# Shaping an antibody interface against ThiS

This site on the sulfur carrier protein ThiS, from an unclassified Polaribacter, poses a mixed chemical problem. Nonpolar side chains on its strands lie beside polar loops and charged groups, so a binder must cover the first while replacing the hydrogen bonds that the others make with water.

Target sequence: MMTIKVNNETQDISKNTTLQELVDFLKVKTNGIAIAINSNVVKRTDWSSKTLQQEDVVLIIKSTQGG

Starting antibody Fv: VH: QVQLQQSGAELMNPGASVKISCKSTGYTFDGYLIEWVKQRPGHGLEWMGEILPAVGATNHNEKFKGKAIFTADASSNTAYMELSSLTSEDSAVYYCARTSNFDNPSIPYWGQGTLVTVSA VL: DVLMTQTPLSLPVSLGDQASISCRSSQTLLSIEGINALEWYLQKPGQSPKLLIYKGSERYSGVPDRVSGSGSGTDFTLKISRVEAEDLGVYYCFQHFTSTSTFGGGTKLEIK

In silico complex, binder last:
């Protein structure tokens, strides 16, 4: 087990969890979102290859477009 | 209308730093990525990197790590790029641009470009 | 680093000709979801680039039917069926499949 933060809330996850697996577990609707880990943007095509680490700071940003 | 307005042309001495601004209007600033692109005279387009203004997260072309710093200020809807240790290789037009959406980040909206000239 | 190779470097044409521009990537740009992370841009002299094609083959709003994109994976083609003066300029392909995005070297479409 390891601990990360997702949008400032603590989340306990299994070791070797990918970003894609985290998104699936949290049941986040993925259209219109961007994800950053430790201040770096992770492109959607990289979610399945990005493995989370202990104390990673994950930010999930939903576009709420107007304009 | 979506609009990106860049700061004006800069004439710089070697070794100096310059900060280029990119002010956004007509959309929700935090909802998109901002791309930075370099074009030297007579050369093609070169992707420098990007910023997600909502949280300040970035990606860099490895070539520009240590050369370019990207920041954003949500209170003024402005993205910035700072270039350091200027040389003649940095003489170029620099574009900021906004992506379409997070799902398919094509680049439909471009600033007018900022010419930076580094004197010999 | 994904290398993007465009050919030809220069493409001289007469108005009304068909034009064809190739872009090849050093790795696949086709996502698991079946979407190509490949775009085409046109830059006219003294202007900012303009988006023409996204997802390898989808025309952006306002782009005329005579401009089309095709291909998938590593090989992509931009075609202009009847070149008009407004089509002249430098064409760039662009990939955003990896975190480090890459432009191709450009193809100049010009009057011979």
């Amino acid at each position: 087990m390891m601990t990360i933060k997702v949008n400032n809330e603590t989340q306990d996850i299994s070791k070797n969890t990918t970003l894609q697996e985290l998104v699936d577990f949290l049941k986040v609707k993925t259209n219109g979102i961007a994800i950053a880990i430790n201040s770096n943007v992770v492109k959607r095509t990289d979610w399945s290859s990005k493995t989370l680490q202990q104390e990673d700071v994950v930010l999930i940003i939903k576009s709420t477009q107007g304009g | 209308q979506v609009q990106l307005q860049q700061s004006g042309a800069e004439l710089m001495n070697p070794g100096a730093s310059v900060k280029i601004s990119c002010k956004s209007t007509g959309y929700t600033f935090d909802g998109y990525l901002i791309e930075w692109v370099k074009q030297r005279p007579g050369h093609g387009l070169e992707w420098m990197g990007e910023i997600l203004p909502a949280v300040g997260a970035t990606n860099h072309n490895e070539k520009f790590k240590g050369k370019a710093i990207f920041t954003a200020d949500a209170s003024s809807n402005t993205a910035y790029m700072e270039l350091s240790s200027l040389t003649s290789e940095d003489s170029a037009v620099y574009y900021c641009a906004r992506t379409s959406n997070f799902d398919n980040p094509s680049i439909p909206y471009w600033g007018q470009g900022t010419l930076v000239t580094v004197s010999a | 680093d994904v290398l993007m190779t465009q050919t030809p470097l220069s493409l001289p044409v007469s108005l009304g000709d068909q034009a064809s521009i190739s872009c090849r990537s050093s790795q696949t740009l086709l996502s698991i979801e079946g979407i190509n992370a490949l775009e085409w841009y046109l830059q006219k002299p003294g202007q900012s680039p303009k988006l023409l094609i996204y997802k390898g083959s989808e025309r952006y709003s306002g782009v005329p039917d005579r401009v089309s994109g095709s291909g998938s994976g590593t090989d992509f083609t931009l075609k202009i069926s009847r070149v008009e003066a407004e089509d002249l300029g430098v064409y760039y392909c662009f990939q955003h499949f990896t975190s480090t995005s890459t432009f191709g070297g450009g193809t100049k479409l010009e009057i011979k």

Binder residues are marked HC (heavy chain) or LC (light chain) and numbered sequentially along each chain; unmarked residues belong to the target. All structures and binding effects described here are computed, and none has been measured. Each variant is compared with the parent sequence, meaning the best design up to that point.

1. Under HC G31L, LC S31N and LC T98N, predicted binding to the target is better. HC Gly31, in CDR-H1, offers only a backbone hydrogen bond to Ser63, whereas leucine lies against Ile33, Ile61, Lys62 and Ser63. Both LC positions remain marginal contacts. Covering the two isoleucines is a plausible source of the gain, although no substitution is tested alone. All three are carried forward.

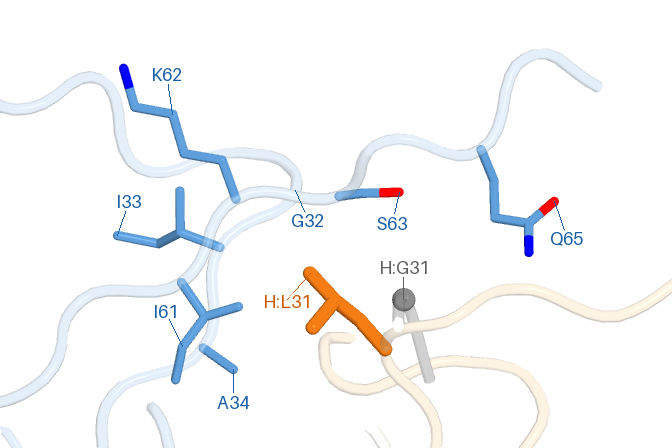
HC G31L beside Ile33, Ile61, Lys62 and Ser63, with the old side chain gray, the new one orange and target residues blue. These views use one predicted model apiece and draw its polar contacts as dashes; only those that persist from model to model count as bonds in the text.

2. It seems from the prediction that HC F29S, HC T58V and HC N59F are strongly unfavorable to binding. In the parent, HC Phe29 grazes Gln65, while in CDR-H2 HC Thr58 pairs its backbone with Ser39 and Val41, and HC Asn59 hydrogen-bonds to the Val41 backbone. Phenylalanine cannot supply that side-chain bond, but the variant yields no reliable structure, so the cause is uncertain.

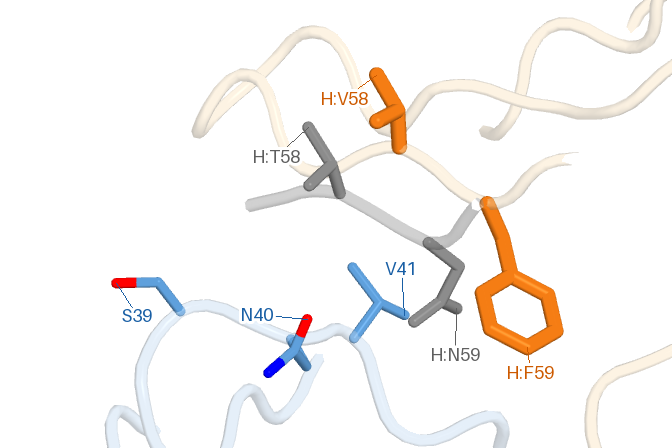
HC T58V and HC N59F with target Ser39, Asn40 and Val41.

3. Should the binder carry LC E33Y and LC S99N, its affinity is expected to fall. LC Glu33 forms a salt bridge with Arg44, while tyrosine only brushes that residue, Gln20 and Thr45. LC Asn99 keeps the backbone bond to Asp46 and adds a hydrogen bond to the Val41 backbone. The lost charge pair may outweigh this addition.

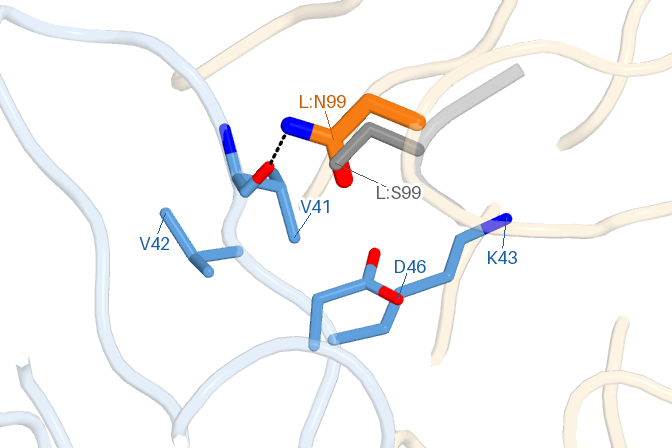
LC S99N near target Val41, Lys43 and Asp46.

4. Applied to this binder, HC L31I and LC S99W are predicted to be detrimental to binding. Isoleucine, which branches closer to the backbone than leucine, exchanges the Ile33 contact for Ala34. LC Trp99 retains the backbone bond to Asp46 and reaches Lys50, and LC Ser101 gains a bond to Lys43. These contacts do not readily explain the decline.

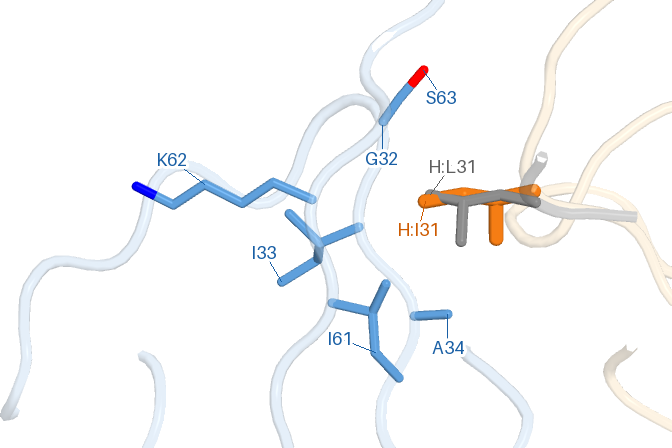
HC L31I among target Ile33, Ala34, Ile61 and Ser63.

5. Under HC A57Y and HC N59W, modelled binding is far worse. The small HC Ala57 rests against Ser39, and HC Asn59 both touches Val41 and bonds to its backbone. Two large aromatic rings probably crowd this close approach, though the variant cannot be placed on the target with confidence.

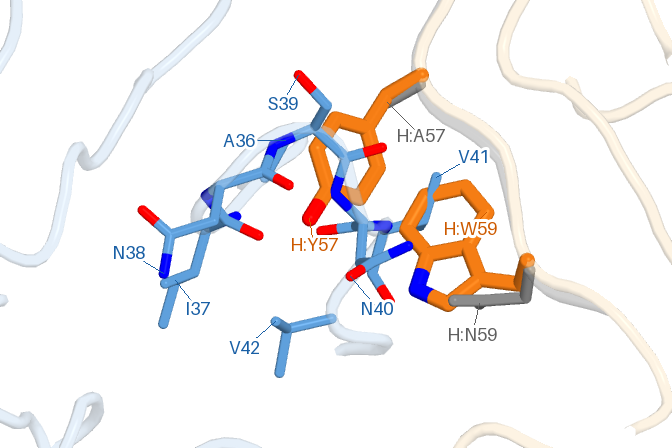
HC A57Y and HC N59W laid onto the parent's pose, near target Ser39, Asn40 and Val41.

6. It seems that HC P105Y, LC H96D and LC N98T, placed in the parent sequence, are unfavorable to predicted binding. HC Pro105 has no persistent contact, whereas tyrosine meets Lys43 and Arg44 and bonds to the Arg44 backbone. LC Asp96 gains a backbone bond to Thr45, and LC position 98 stays peripheral. HC Phe102, however, loses Ala34, which suggests that new contacts can come at the expense of the existing fit.

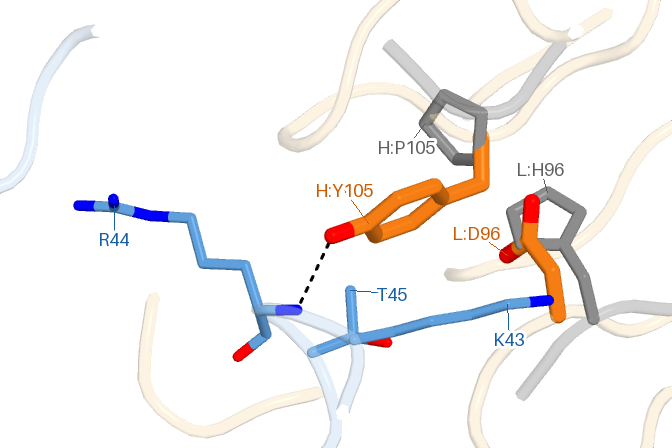
HC P105Y and LC H96D with target Lys43, Arg44 and Thr45.

7. Should the binder carry HC F29D and HC F102V, its computed affinity will rise. In CDR-H3, HC Phe102 contacts Ala34, Val41 and Lys43; valine instead settles against Gly32, Ile33 and Ala34, and the neighboring HC Asp103 gains contact with Asn31. The smaller side chain may let the loop sit closer to this stretch. HC Asp29 also meets Gln65 more fully than phenylalanine does, so either substitution could contribute. Both enter the parent sequence.

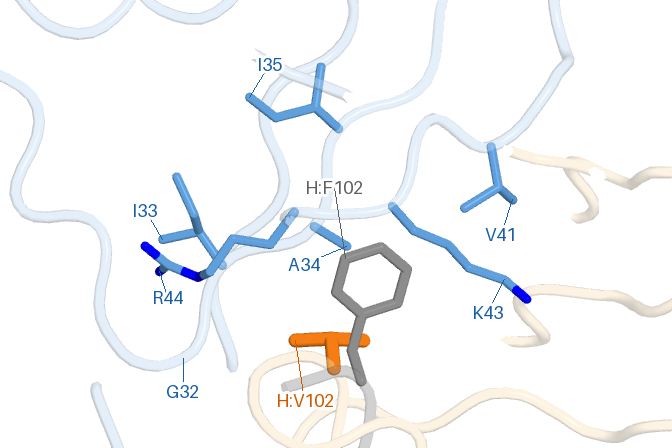
HC F102V beside target Gly32, Ile33, Ala34, Val41 and Lys43.

8. Applied together, HC L52I, HC T58P and LC F97Q are predicted to be severely detrimental to binding. In the parent, HC Leu52 covers Ala34 and Val41, the HC Thr58 backbone bonds to Ser39, Asn40 and Val41, and LC Phe97 skims Asp46. Proline lacks an amide hydrogen and could break the backbone pairing, but no dependable structure is available to confirm this.

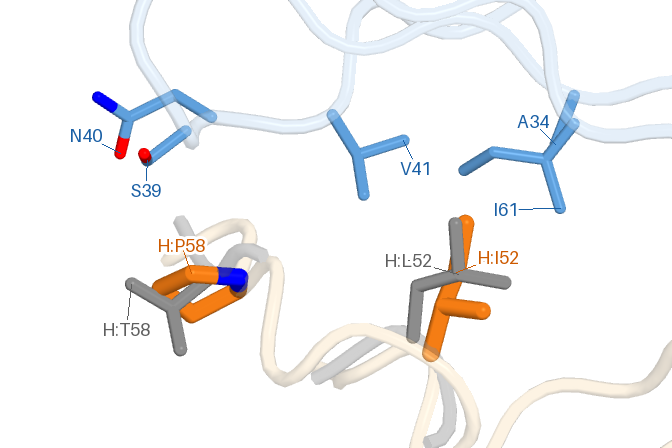
HC T58P and HC L52I with target Ala34, Ser39, Asn40 and Val41.

9. Under HC L31N and HC V102I, predicted binding is essentially unaffected. HC Asn31 replaces the leucine contacts with hydrogen bonds to the Gly32 and Ile61 backbones and a contact with Ala34, so polar bonds may stand in for nonpolar burial here. HC Ile102 touches the same residues as valine, and LC Ser99 loses its bond to Asp46. The parent is retained.

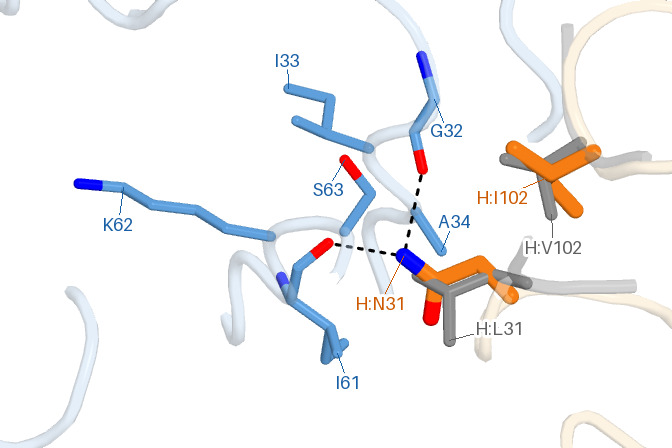
HC L31N and HC V102I near target Gly32, Ile33, Ala34 and Ile61.

10. It seems that HC L31M, HC E50D and HC D103E are inconsequential for computed binding. Methionine still covers Ile33 and Ile61, and HC Asp50 preserves the salt bridge to Lys43, which HC Glu35 now joins. HC Glu103 keeps the bond to the Gly32 backbone but loses the salt bridge to Arg44. Gains and losses may roughly cancel, and the parent stays.

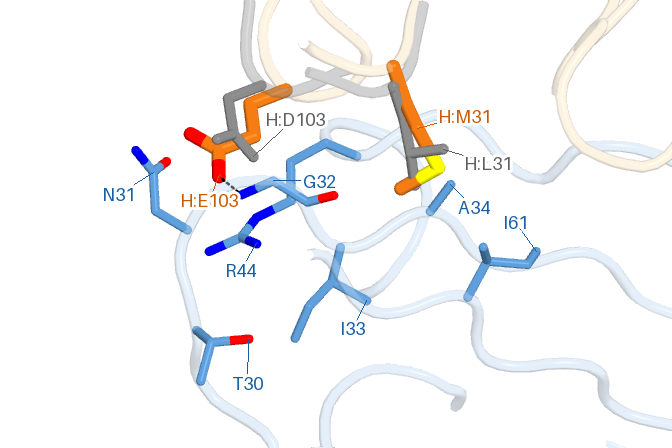
HC L31M and HC D103E with target Asn31, Gly32, Ile33, Arg44 and Ile61.

11. Should the binder carry HC Y27T, LC I32G and LC G56A, its affinity is predicted to rise. LC Ile32 leans on Ser48, whereas glycine bonds to it through the backbone. The adjacent LC Glu33 gains a salt bridge to Arg44 as HC Asp103 loses its own, and LC His96 meets Lys43. Glycine may let CDR-L1 adjust its path, although HC Thr27 and LC Ala56, which make no lasting target contact, could act indirectly. This variant becomes the parent.

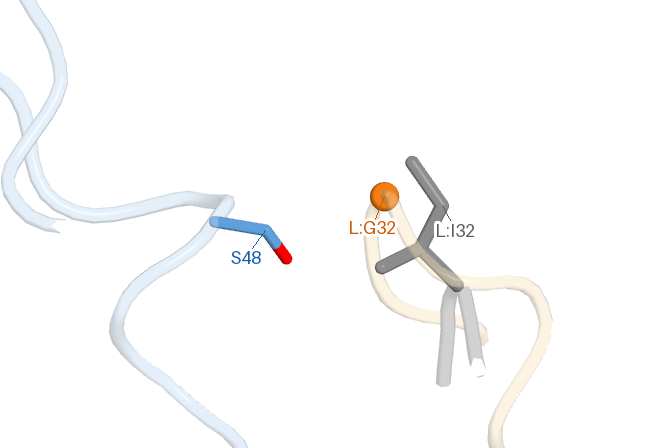
LC I32G beside target Ser48.

12. Applied to this binder, HC T58V and LC F97S are predicted to impair binding. Valine resembles threonine in shape but lacks its hydroxyl; the backbone bonds to Ser39 and Asn40 survive, while that to Val41 disappears. LC position 97 touches the target only lightly in either form, yet LC Asn98 and LC Ser99 both lose their backbone bonds to Asp46. Either substitution may disturb the shape of its loop.

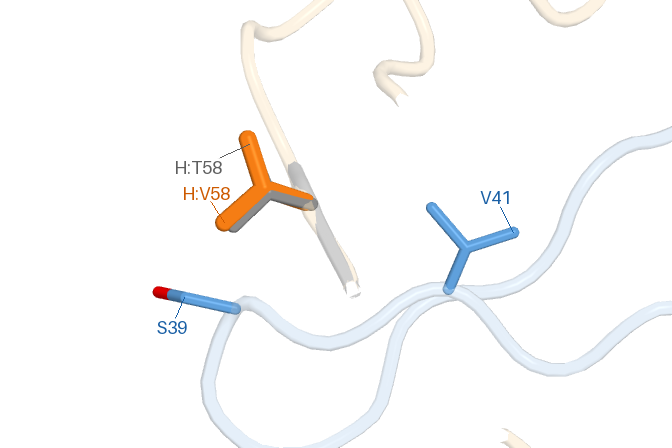
HC T58V with target Ser39 and Val41.

13. Under HC T58I and LC F97L, computed binding is far worse. Isoleucine likewise loses the backbone bond to Val41, and LC Leu97 only grazes Asp46. The salt bridge from LC Glu33 to Arg44 also goes, as do the contacts of HC Val102 with Gly32 and HC Pro105 with Lys43. Such scattered losses suggest a shift across the interface.

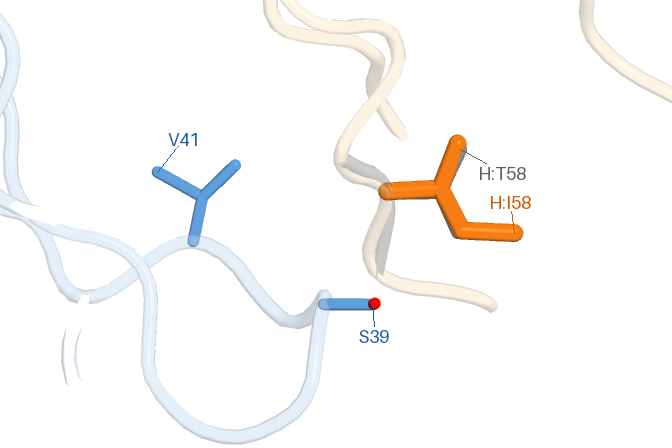
HC T58I beside target Ser39 and Val41.

14. It seems that HC V55I and LC F97S, placed in the parent sequence, are unfavorable to modelled binding. The larger HC Ile55 reaches the same Leu59 and Ile61 as valine. LC Ser97 remains at the margin, but LC Asn98 trades its Asp46 bond for one to Lys43, and LC His96 and HC Pro105 lose contact with Lys43. The phenylalanine ring may serve to position its neighbors.

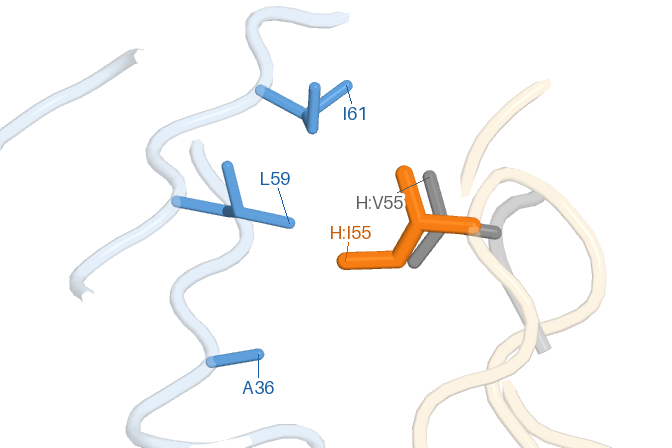
HC V55I near target Ala36, Leu59 and Ile61.

15. Should the binder carry HC L31V, LC N98L and LC S101T, its predicted affinity will hold about steady. The shorter HC Val31 retains only Ser63 among the leucine contacts. LC Leu98 keeps the backbone bond to Asp46 and adds contact with Asp46, Ser49 and Lys50, perhaps compensating, while LC position 101 still just brushes Lys43. None is carried forward.

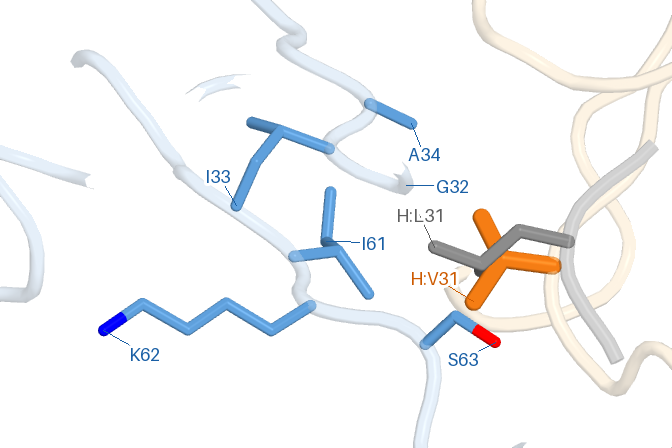
HC L31V among target Ile33, Ile61, Lys62 and Ser63.

16. Applied to this binder, LC F97S and LC T100S are predicted to be detrimental to binding. Neither position makes substantial target contact before or after. Once again, however, LC His96 and HC Pro105 leave Lys43, and LC Asn98 loses its bond to Asp46. The recurrence strengthens the inference that LC Phe97 supports CDR-L3, although it is never changed alone.

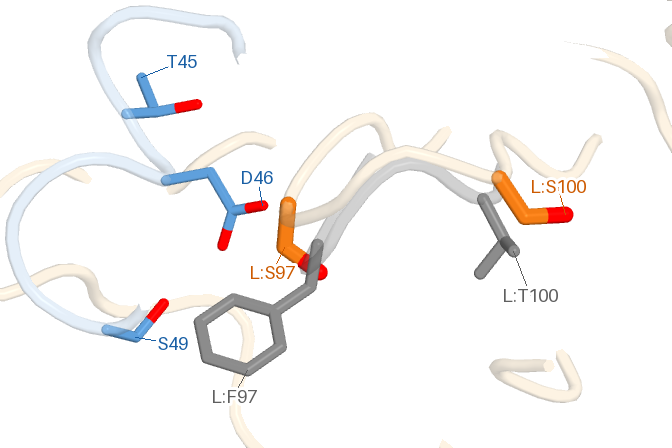
LC F97S and LC T100S near target Thr45, Asp46 and Ser49.

17. Under HC V55I, HC T58I and LC N98E, binding is expected to be much worse. HC Ile55 keeps Ile61 but loses Leu59, and HC Ile58 again lacks the backbone bond to Val41. LC Glu98 retains its backbone bond to Asp46 but now lies against that residue, bringing like charges together. Weakened pairing and repulsion could both contribute.

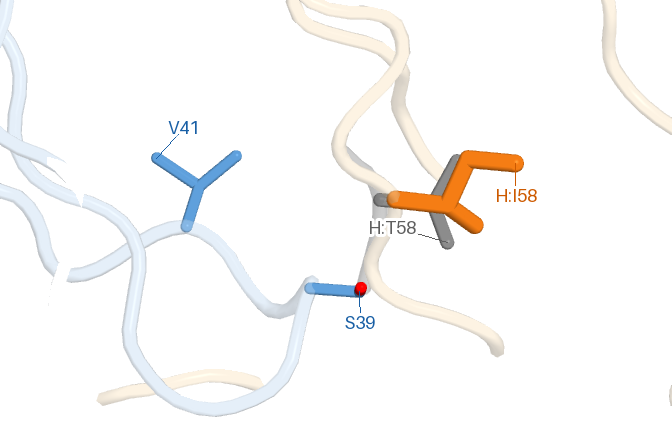
HC T58I with target Ser39 and Val41.

18. It seems that HC V55I, HC V102F and LC N31D are strongly unfavorable to predicted binding. HC Ile55 keeps both valine contacts, while HC Phe102 exchanges Gly32 for Val41. LC Asn31 hydrogen-bonds to the Thr45 backbone; aspartate, lacking a side-chain donor, merely touches that residue. HC Leu52 also loses Ala34, and HC Pro105 loses Lys43 and Thr45. Added bulk and the missing bond may outweigh a restored salt bridge between HC Asp103 and Arg44.

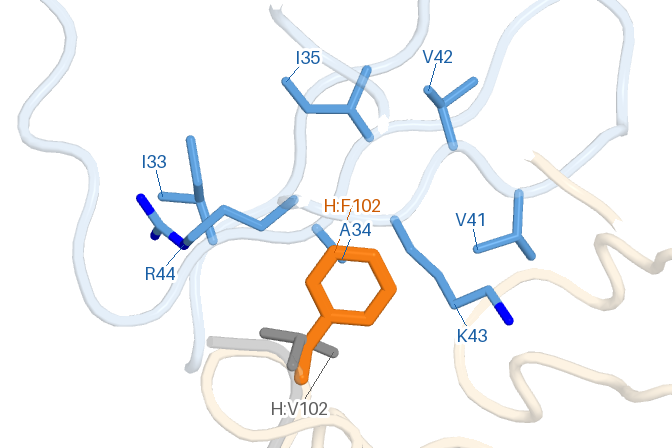
HC V102F near target Ile33, Ala34, Val41 and Lys43.

The best design overall is variant 11, which carries HC Y27T, F29D, G31L and F102V with LC S31N, I32G, G56A and T98N. It is predicted to bind far better than the starting antibody, and its interface is modelled with confidence.

Final sequence: VH: QVQLQQSGAELMNPGASVKISCKSTGTTDDLYLIEWVKQRPGHGLEWMGEILPAVGATNHNEKFKGKAIFTADASSNTAYMELSSLTSEDSAVYYCARTSNVDNPSIPYWGQGTLVTVSA VL: DVLMTQTPLSLPVSLGDQASISCRSSQTLLNGEGINALEWYLQKPGQSPKLLIYKASERYSGVPDRVSGSGSGTDFTLKISRVEAEDLGVYYCFQHFNSTSTFGGGTKLEIK

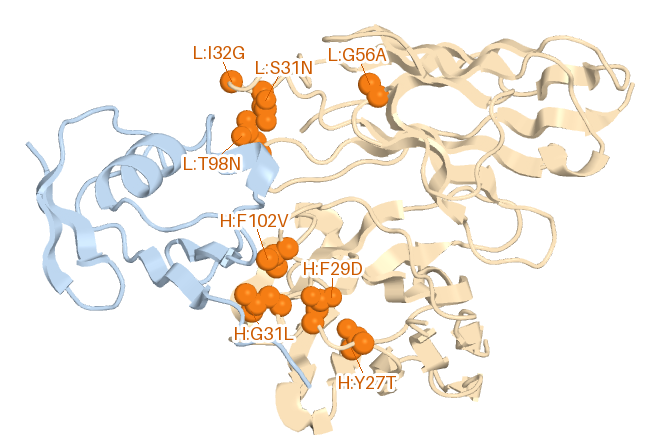
The final complex, with the target pale blue, the binder pale orange and side chains that differ from the start as orange spheres.

Over the target's strands, the predictions favor modest aliphatic side chains: HC Leu31 on Ile33 and Ile61, HC Leu52 on Ala34, HC Val55 on Leu59 and Ile61, and HC Val102 along Gly32 to Ala34. In the combinations tried, HC position 31 also tolerates asparagine, methionine or valine, and HC position 102 accepts isoleucine.

Over the polar surface, they favor HC Thr58 and HC Asn59 for hydrogen bonding to the Ser39 to Val41 segment, and acidic residues at HC position 50 and LC position 33 opposite Lys43 and Arg44. HC Asp30 bonds to Ser63 and Thr64, HC Asp103 to Gly32 and LC Asn31 to Thr45. Backbone groups join LC Gly32 to Ser48, and LC Asn98 and LC Ser99 to Asp46.

The predictions disfavor variants that replace HC Thr58 or LC Phe97, put aromatic rings at HC positions 57 and 59, enlarge HC Val55, restore HC Phe102 or remove the charge of LC Glu33. Because these substitutions always come with others, the recurring patterns are the firmest guide: preserve the backbone pairing of CDR-H2 and the residues that appear to hold the loops in place.